# Minibinder variants against a bacterial cupin

The binder covers a surface made largely of loops and strands on a bacterial oxalate decarboxylase/phosphoglucose isomerase-like protein of the cupin superfamily. All structures and binding effects described here are computed predictions rather than measurements.

Target sequence: MASTDGSGPGELPTQLFDWGRIKWRVSRRNRPDSAVSVGDVAVFPGKGHARHLHPGSDEVIYVLAGTGEQTVDDGPPFPIAAGDVVHIPRGTPHSTCNTGWNTLQLVVVYGPAGAEEELRGAPDFREVPAGTGHPVENG

Starting binder: MNFEGMTLEEYKAAKKERVDYLEENYGFDGANFTFSDKEQALVDELYFQVLDLSALIERYEAMQ

Predicted complex (target, then binder):
Amino acid sequence: MASTDGSGPGELPTQLFDWGRIKWRVSRRNRPDSAVSVGDVAVFPGKGHARHLHPGSDEVIYVLAGTGEQTVDDGPPFPIAAGDVVHIPRGTPHSTCNTGWNTLQLVVVYGPAGAEEELRGAPDFREVPAGTGHPVENG
Amino acid sequence: MNFEGMTLEEYKAAKKERVDYLEENYGFDGANFTFSDKEQALVDELYFQVLDLSALIERYEAMQ
Repeated sequence: MASTDGSGPGELPTQLFDWGRIKWRVSRRNRPDSAVSVGDVAVFPGKGHARHLHPGSDEVIYVLAGTGEQTVDDGPPFPIAAGDVVHIPRGTPHSTCNTGWNTLQLVVVYGPAGAEEELRGAPDFREVPAGTGHPVENG
Repeated sequence: MNFEGMTLEEYKAAKKERVDYLEENYGFDGANFTFSDKEQALVDELYFQVLDLSALIERYEAMQ
């Protein structure tokens, strides 16, 4: 029976940004009937995903490793570290920065699924297809 | 892999080691690879470590 989680990390494309990378383990592209999207997100040391919002999806950030600084709405920045969870209601501006000296590793959930498609519109978006040797430019 | 607490020269050495390996085995020239599809999973981790190390070097140098 096929896995319901989409696949292992090596069989998934990687979205690349100047600030980090994402593999969508569950998304509309590999599980089109899912109510949620789930991504493995890595933020490069000293980099961050600038202020943005998702009008149709809540976001949950679960910090797996590393340290960062989070903003939500107009509130003051606050620290995040392994084990922390951030819930961001749909339509709420937010940002995430890696303040540490190692990779900031997150699990990100969108509910409902689909906000992962909005990221493709970023000017720094690039994608490495799964299971291919396609060139990937150093950023 | 944990790169925390390294010196700038250690970051540079770690990056060079990985770049050299990718260049020697997979045709990496600092920007592109020349390898078959079968090798993608083998190189992804090393390439992403090079990107992490590049960010660490950049941050360290900005603080000097």

The binder's second helix runs from the target's C-terminal loop around Gly131, across the strands, to the loops bearing Phe44 and Trp101. Its N-terminal loop and first helix also approach the Trp101 loop. Each variant is compared with the parent sequence, the best design up to that point.

## The Trp101 loop

L56W makes a far poorer predicted binder. Leu56, in the binder's second helix, sits against target Pro45 and Trp101, and with tryptophan there the binder cannot be placed reliably. The indole is probably too large for that space.

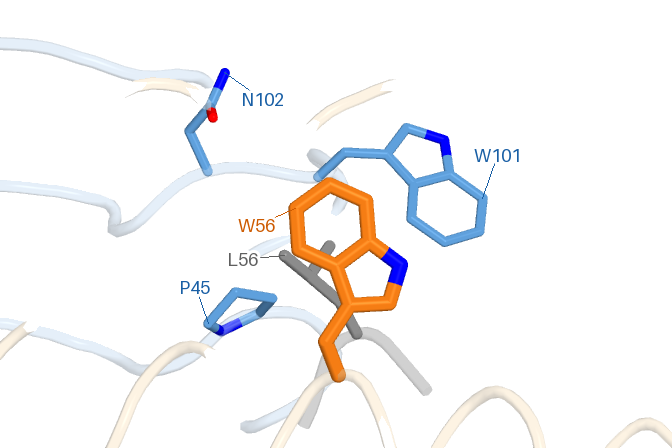
L56W is shown with target Pro45, Trp101 and Asn102, with the old side chain gray, the new one orange and target residues blue. Only one of the repeated predictions is pictured each time, with dashes for its possible hydrogen bonds; the description keeps to bonds found in a majority of the models.

Y11L, in the first helix, ranks worse. Binder Tyr11 leans on target Trp101, whereas the leucine variant has no dependable pose. An aromatic ring may meet the indole better than a shorter, branched side chain.

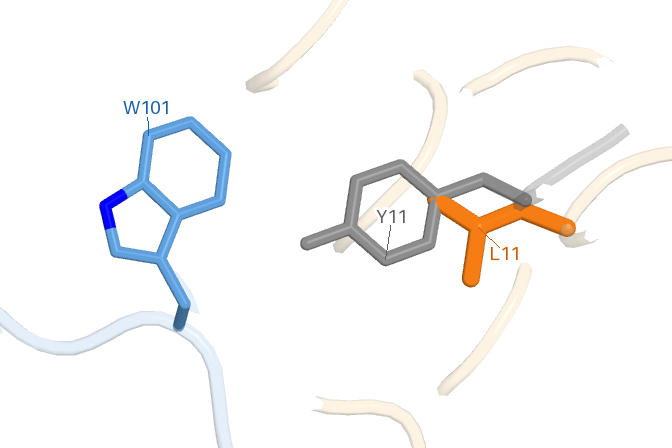
Y11L is shown beside target Trp101.

For N2T, the predicted effect is negative. Binder Asn2 hydrogen-bonds to target Asn102, and threonine leaves the docking uncertain. Its hydroxyl lies closer to the backbone than the amide does and may not reach.

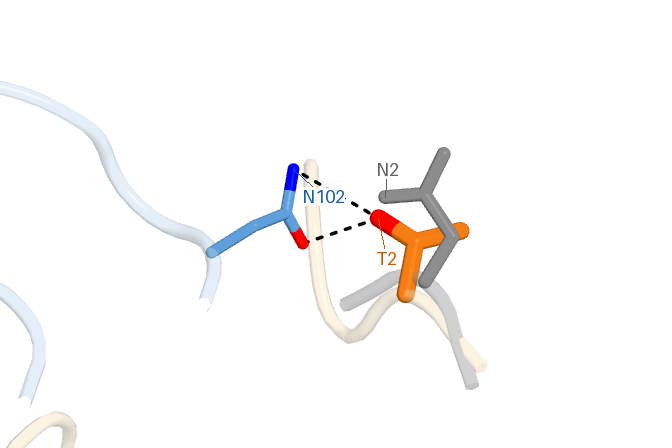
N2T is shown beside target Asn102.

## The binder's connecting loop and the start of its second helix

F28H lowers predicted affinity. Phe28, in the loop between the binder's helices, has no persistent target contact, yet the histidine variant has no clear placement. The contacts do not explain this.

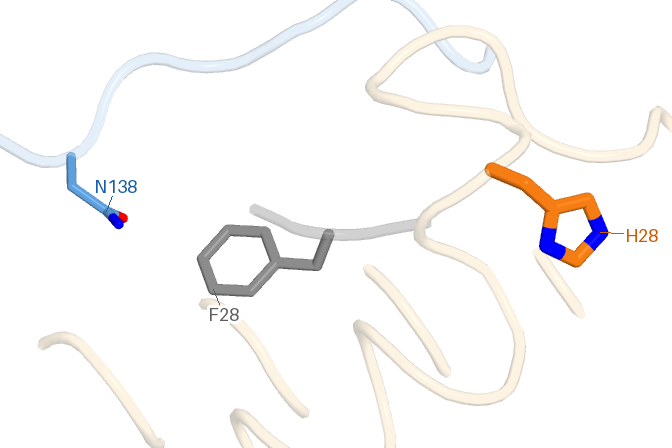
F28H is overlaid on the parent pose near target Asn138.

D37P ranks better and becomes the parent sequence. Binder Asp37 has no regular partner, while Pro37 rests against target Glu11. Binder Phe48 also gains target Lys23, and binder Gln40 loses target Gly131. Proline often suits the start of a helix, and removing a carboxylate near Glu11 may relieve repulsion.

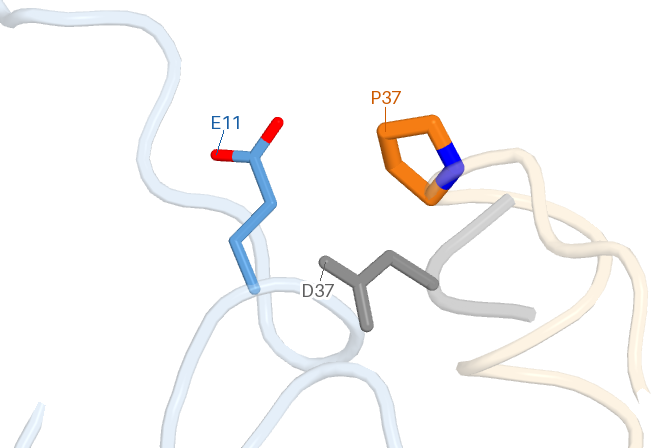
D37P is shown near target Glu11, with the old binder laid onto the new pose.

## The Asn102 and Phe44 region and the connecting loop

With N2H, predicted affinity is lower. Binder His2 still touches target Asn102 but lacks the hydrogen bond Asn2 makes, and binder Phe48 loses target Lys23. Together with N2T, this suggests that hydrogen-bond geometry matters more here than polarity alone.

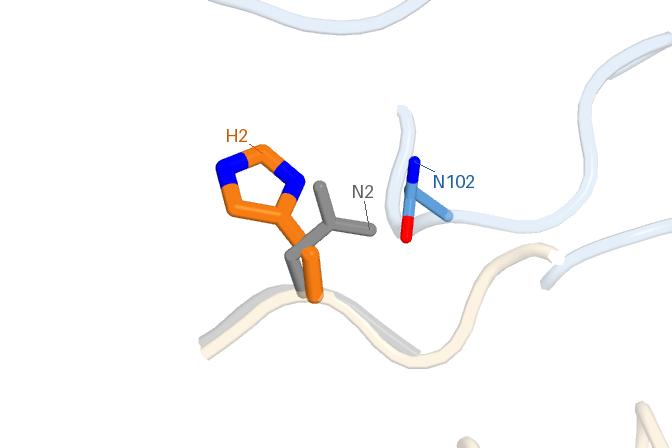
N2H is shown beside target Asn102.

The combination F33H, F48Y and A55W ranks far worse. In the parent, binder Phe33 grazes target Thr132 and Gly133, Phe48 lies across target Thr14, Arg21 and Lys23, and Ala55 meets target Phe44. No trustworthy pose emerges for the variant. Crowding by Trp55 is plausible, but the three effects cannot be separated.

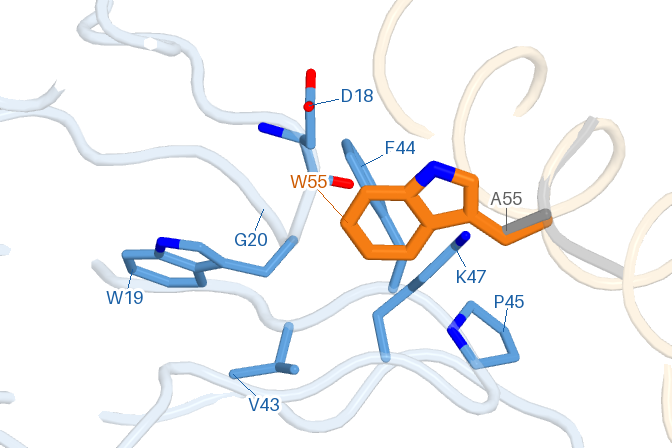
A55W is overlaid on the parent pose among target residues including Trp19, Phe44, Pro45 and Lys47.

R59Y has a strongly negative predicted effect. Binder Arg59 lies along target Gly46 and Trp101 and hydrogen-bonds to the backbone of target Thr99 and Gly100. Tyrosine lacks arginine's flexible reach and multiple donors, which may be why the variant has no settled position.

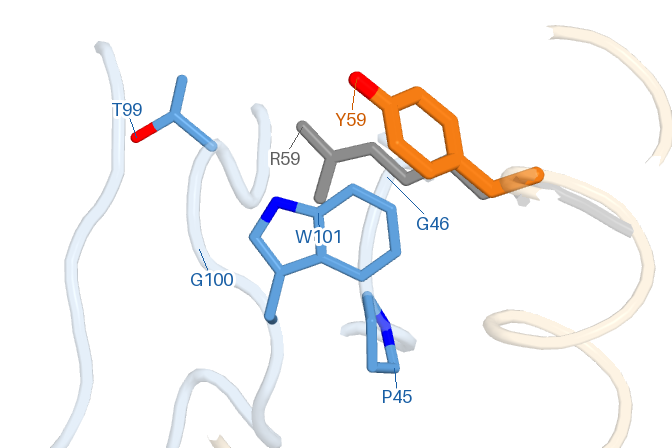
R59Y is overlaid on the parent pose with target Pro45, Gly46, Thr99, Gly100 and Trp101.

Together, E4F, V50M and L51P give a far poorer predicted binder. Binder Glu4 contacts target Trp101, Leu51 contacts target Phe44, and Val50 has no consistent partner. The variant's placement is unresolved. A proline in the middle of the second helix is the likeliest problem, though it is not tested alone.

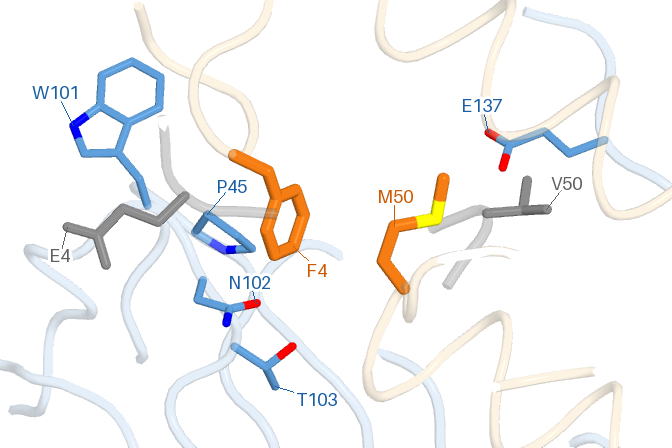
E4F and V50M are overlaid on the parent pose with target Pro45, Trp101, Asn102, Thr103 and Glu137.

With F3Y, predicted affinity is much higher, and the mutation joins D37P in the parent sequence. Binder Phe3 only brushes target Trp101 and Asn102, whereas Tyr3 hydrogen-bonds to Asn102 through its own backbone. Binder Ala55 gains target Lys47, while Glu4 loses target Trp101 and Asp52 loses its salt bridge to target Arg21. Since the new bond uses the main chain, the hydroxyl probably acts indirectly, perhaps by positioning the N-terminal loop.

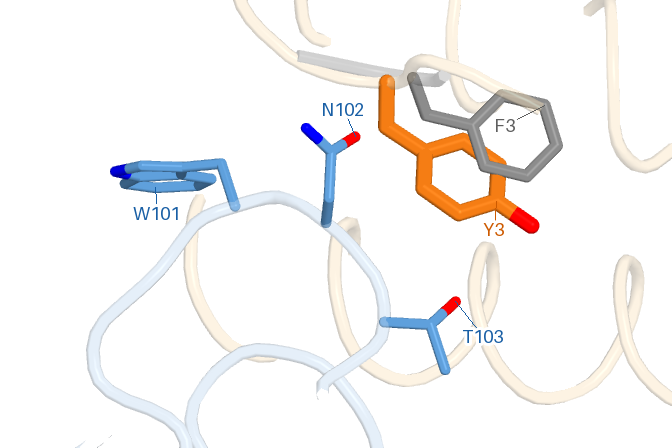
F3Y is shown with target Trp101, Asn102 and Thr103.

F33Y ranks about the same and is not kept. Either ring only skims target Gly131, Thr132 and Gly133, so the added hydroxyl appears to have little to engage.

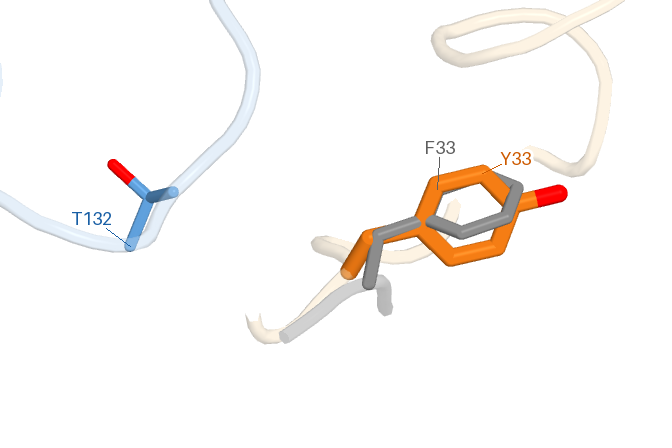
F33Y is shown beside target Thr132.

Predicted affinity is much lower with N2R, L56Y and R59N. These replace the binder's hydrogen-bonding partners for target Asn102, Thr99 and Gly100, along with the leucine against target Pro45 and Trp101. The complex can no longer be modelled with confidence. Each position is sensitive in a single-mutation variant, so any of them could contribute.

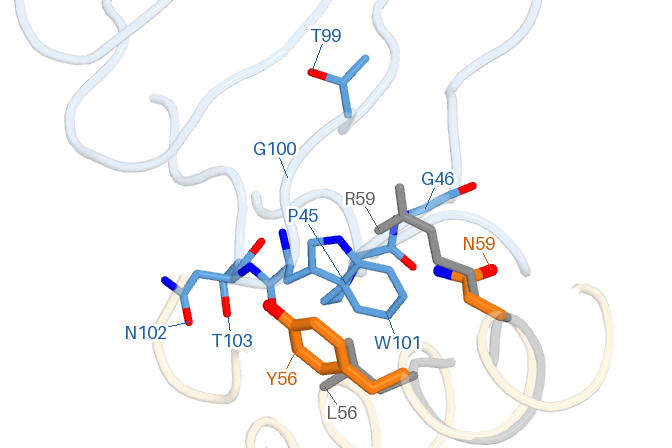
R59N and L56Y are overlaid on the parent pose with target Pro45, Gly46 and Thr99 through Thr103.

## The Gly131 loop and the length of the second helix

Q40D is a poorer predicted binder. In this parent, binder Gln40 contacts target Gly10 and Gly131 and hydrogen-bonds to the Gly131 backbone. Asp40 holds no lasting contact, and binder Pro37 loses target Glu11, although Leu51 gains target Leu16. Aspartate is shorter, charged and lacks the amide donor, which likely explains its disengagement.

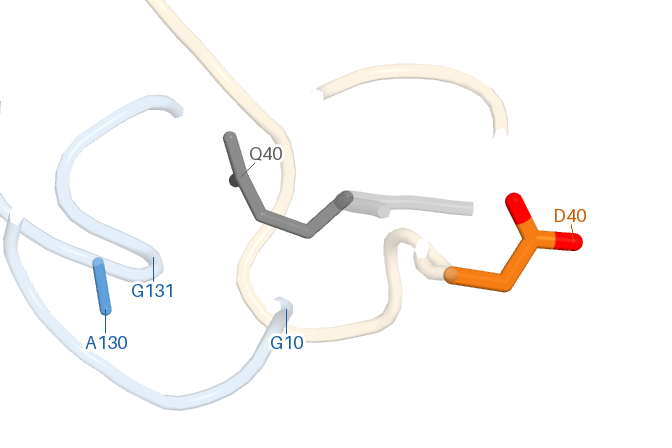
Q40D is shown with target Gly10, Ala130 and Gly131.

L56F ranks far worse. The fit of binder Leu56 against target Pro45 and Trp101 gives way to an uncertain pose, as it does with tryptophan. Phenylalanine is also hydrophobic, so size and shape seem to be what count.

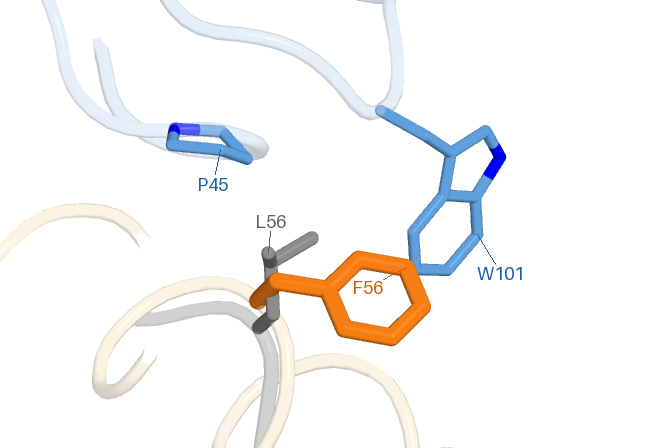
L56F is shown with target Pro45 and Trp101.

For N2D, F35L and Y47L together, the predicted effect is positive, and all three enter the parent sequence. Binder Asp2, close to asparagine in shape, keeps the hydrogen bond to target Asn102. The pose shifts, and the main-chain pairing of binder residue 35 moves from target Gly131 to Thr132 and Gly133. Binder Leu47, like Tyr47, makes only glancing contact with target Leu16, and it also grazes target Val128.

Elsewhere, binder Glu4, Pro37 and Leu51 pick up target Trp101, Gly131 and Leu16, respectively, while Gln40 loses its hydrogen bond to target Gly131. Better seating along the target's C-terminal loop may explain the gain, but no single mutation can be credited.

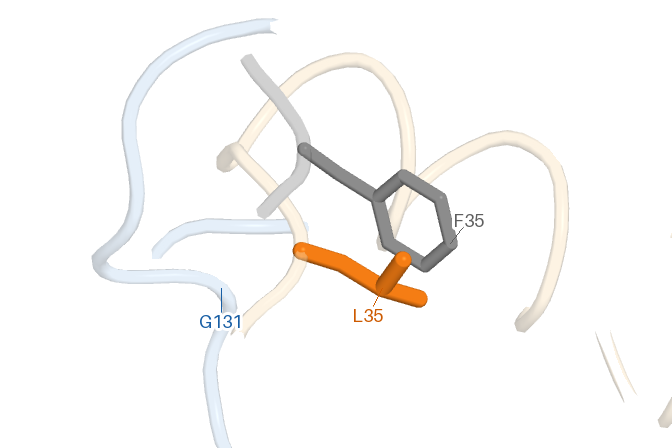
F35L is shown beside target Gly131.

The variant carrying D52T, A55K and E58L is a far poorer predicted binder. Binder Asp52 touches target Pro45 and hydrogen-bonds to target Thr103, while Ala55 sits against target Lys47 and Glu58 forms a salt bridge with it. The variant has no reliable pose. Removing both acids while putting a lysine beside Lys47 probably spoils the charge match, though the individual contributions are unknown.

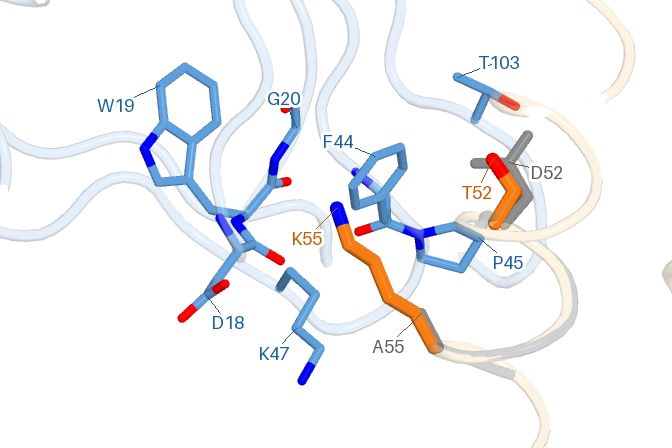
A55K and D52T are overlaid on the parent pose among target residues including Phe44, Pro45, Lys47 and Thr103.

P37L lowers predicted affinity. Binder Pro37 touches target Glu11 and Gly131, but Leu37 retains only Glu11. The pose shifts, and binder Leu35 loses its main-chain bond to target Thr132. Leucine is also uncharged, so proline seems to offer more than the removal of an acid, perhaps by constraining the adjoining loop.

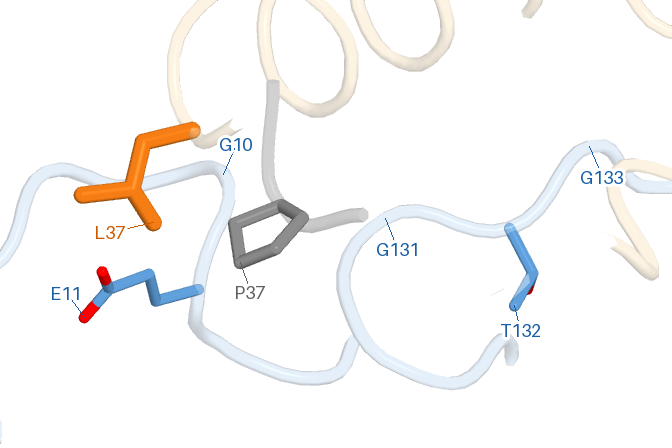
P37L is shown with target Gly10, Glu11, Gly131, Thr132 and Gly133.

## The whole interface

The best design carries N2D, F3Y, F35L, D37P and Y47L. It ranks far better than the start, and its interface is predicted with confidence.

Final binder: MDYEGMTLEEYKAAKKERVDYLEENYGFDGANFTLSPKEQALVDELLFQVLDLSALIERYEAMQ

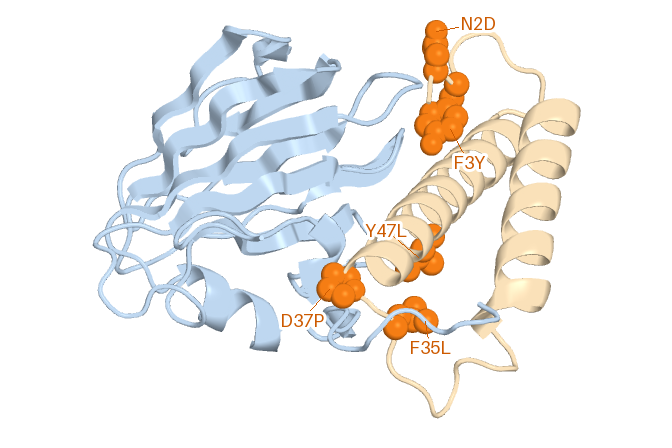
The final complex is shown with the target pale blue, the binder pale orange and side chains that differ from the start as orange spheres.

Around target Trp101, the predictions favor an aromatic ring at binder position 11, leucine at 56 and arginine at 59, with binder Glu4 and Met63 adding contacts. At target Asn102, they favor asparagine or aspartate at binder position 2 and tyrosine at 3.

Along the second helix, the favored design keeps hydrophobic Phe48 and Leu51 and a small Ala55. Its acids Asp44, Asp52 and Glu58 pair with target Lys23, Thr103 and Lys47, respectively, although none of these six binder positions is tested alone. Near target Gly131, the predictions favor proline at binder position 37, glutamine at 40 and main-chain pairing from 35.

The clearest things they disfavor are aromatic bulk at binder position 56, tyrosine at 59, leucine at 11, threonine or histidine at 2, aspartate at 40 and histidine at 28. Combined mutations suggest, less firmly, avoiding a large or positive side chain at 55 and proline in the middle of the helix.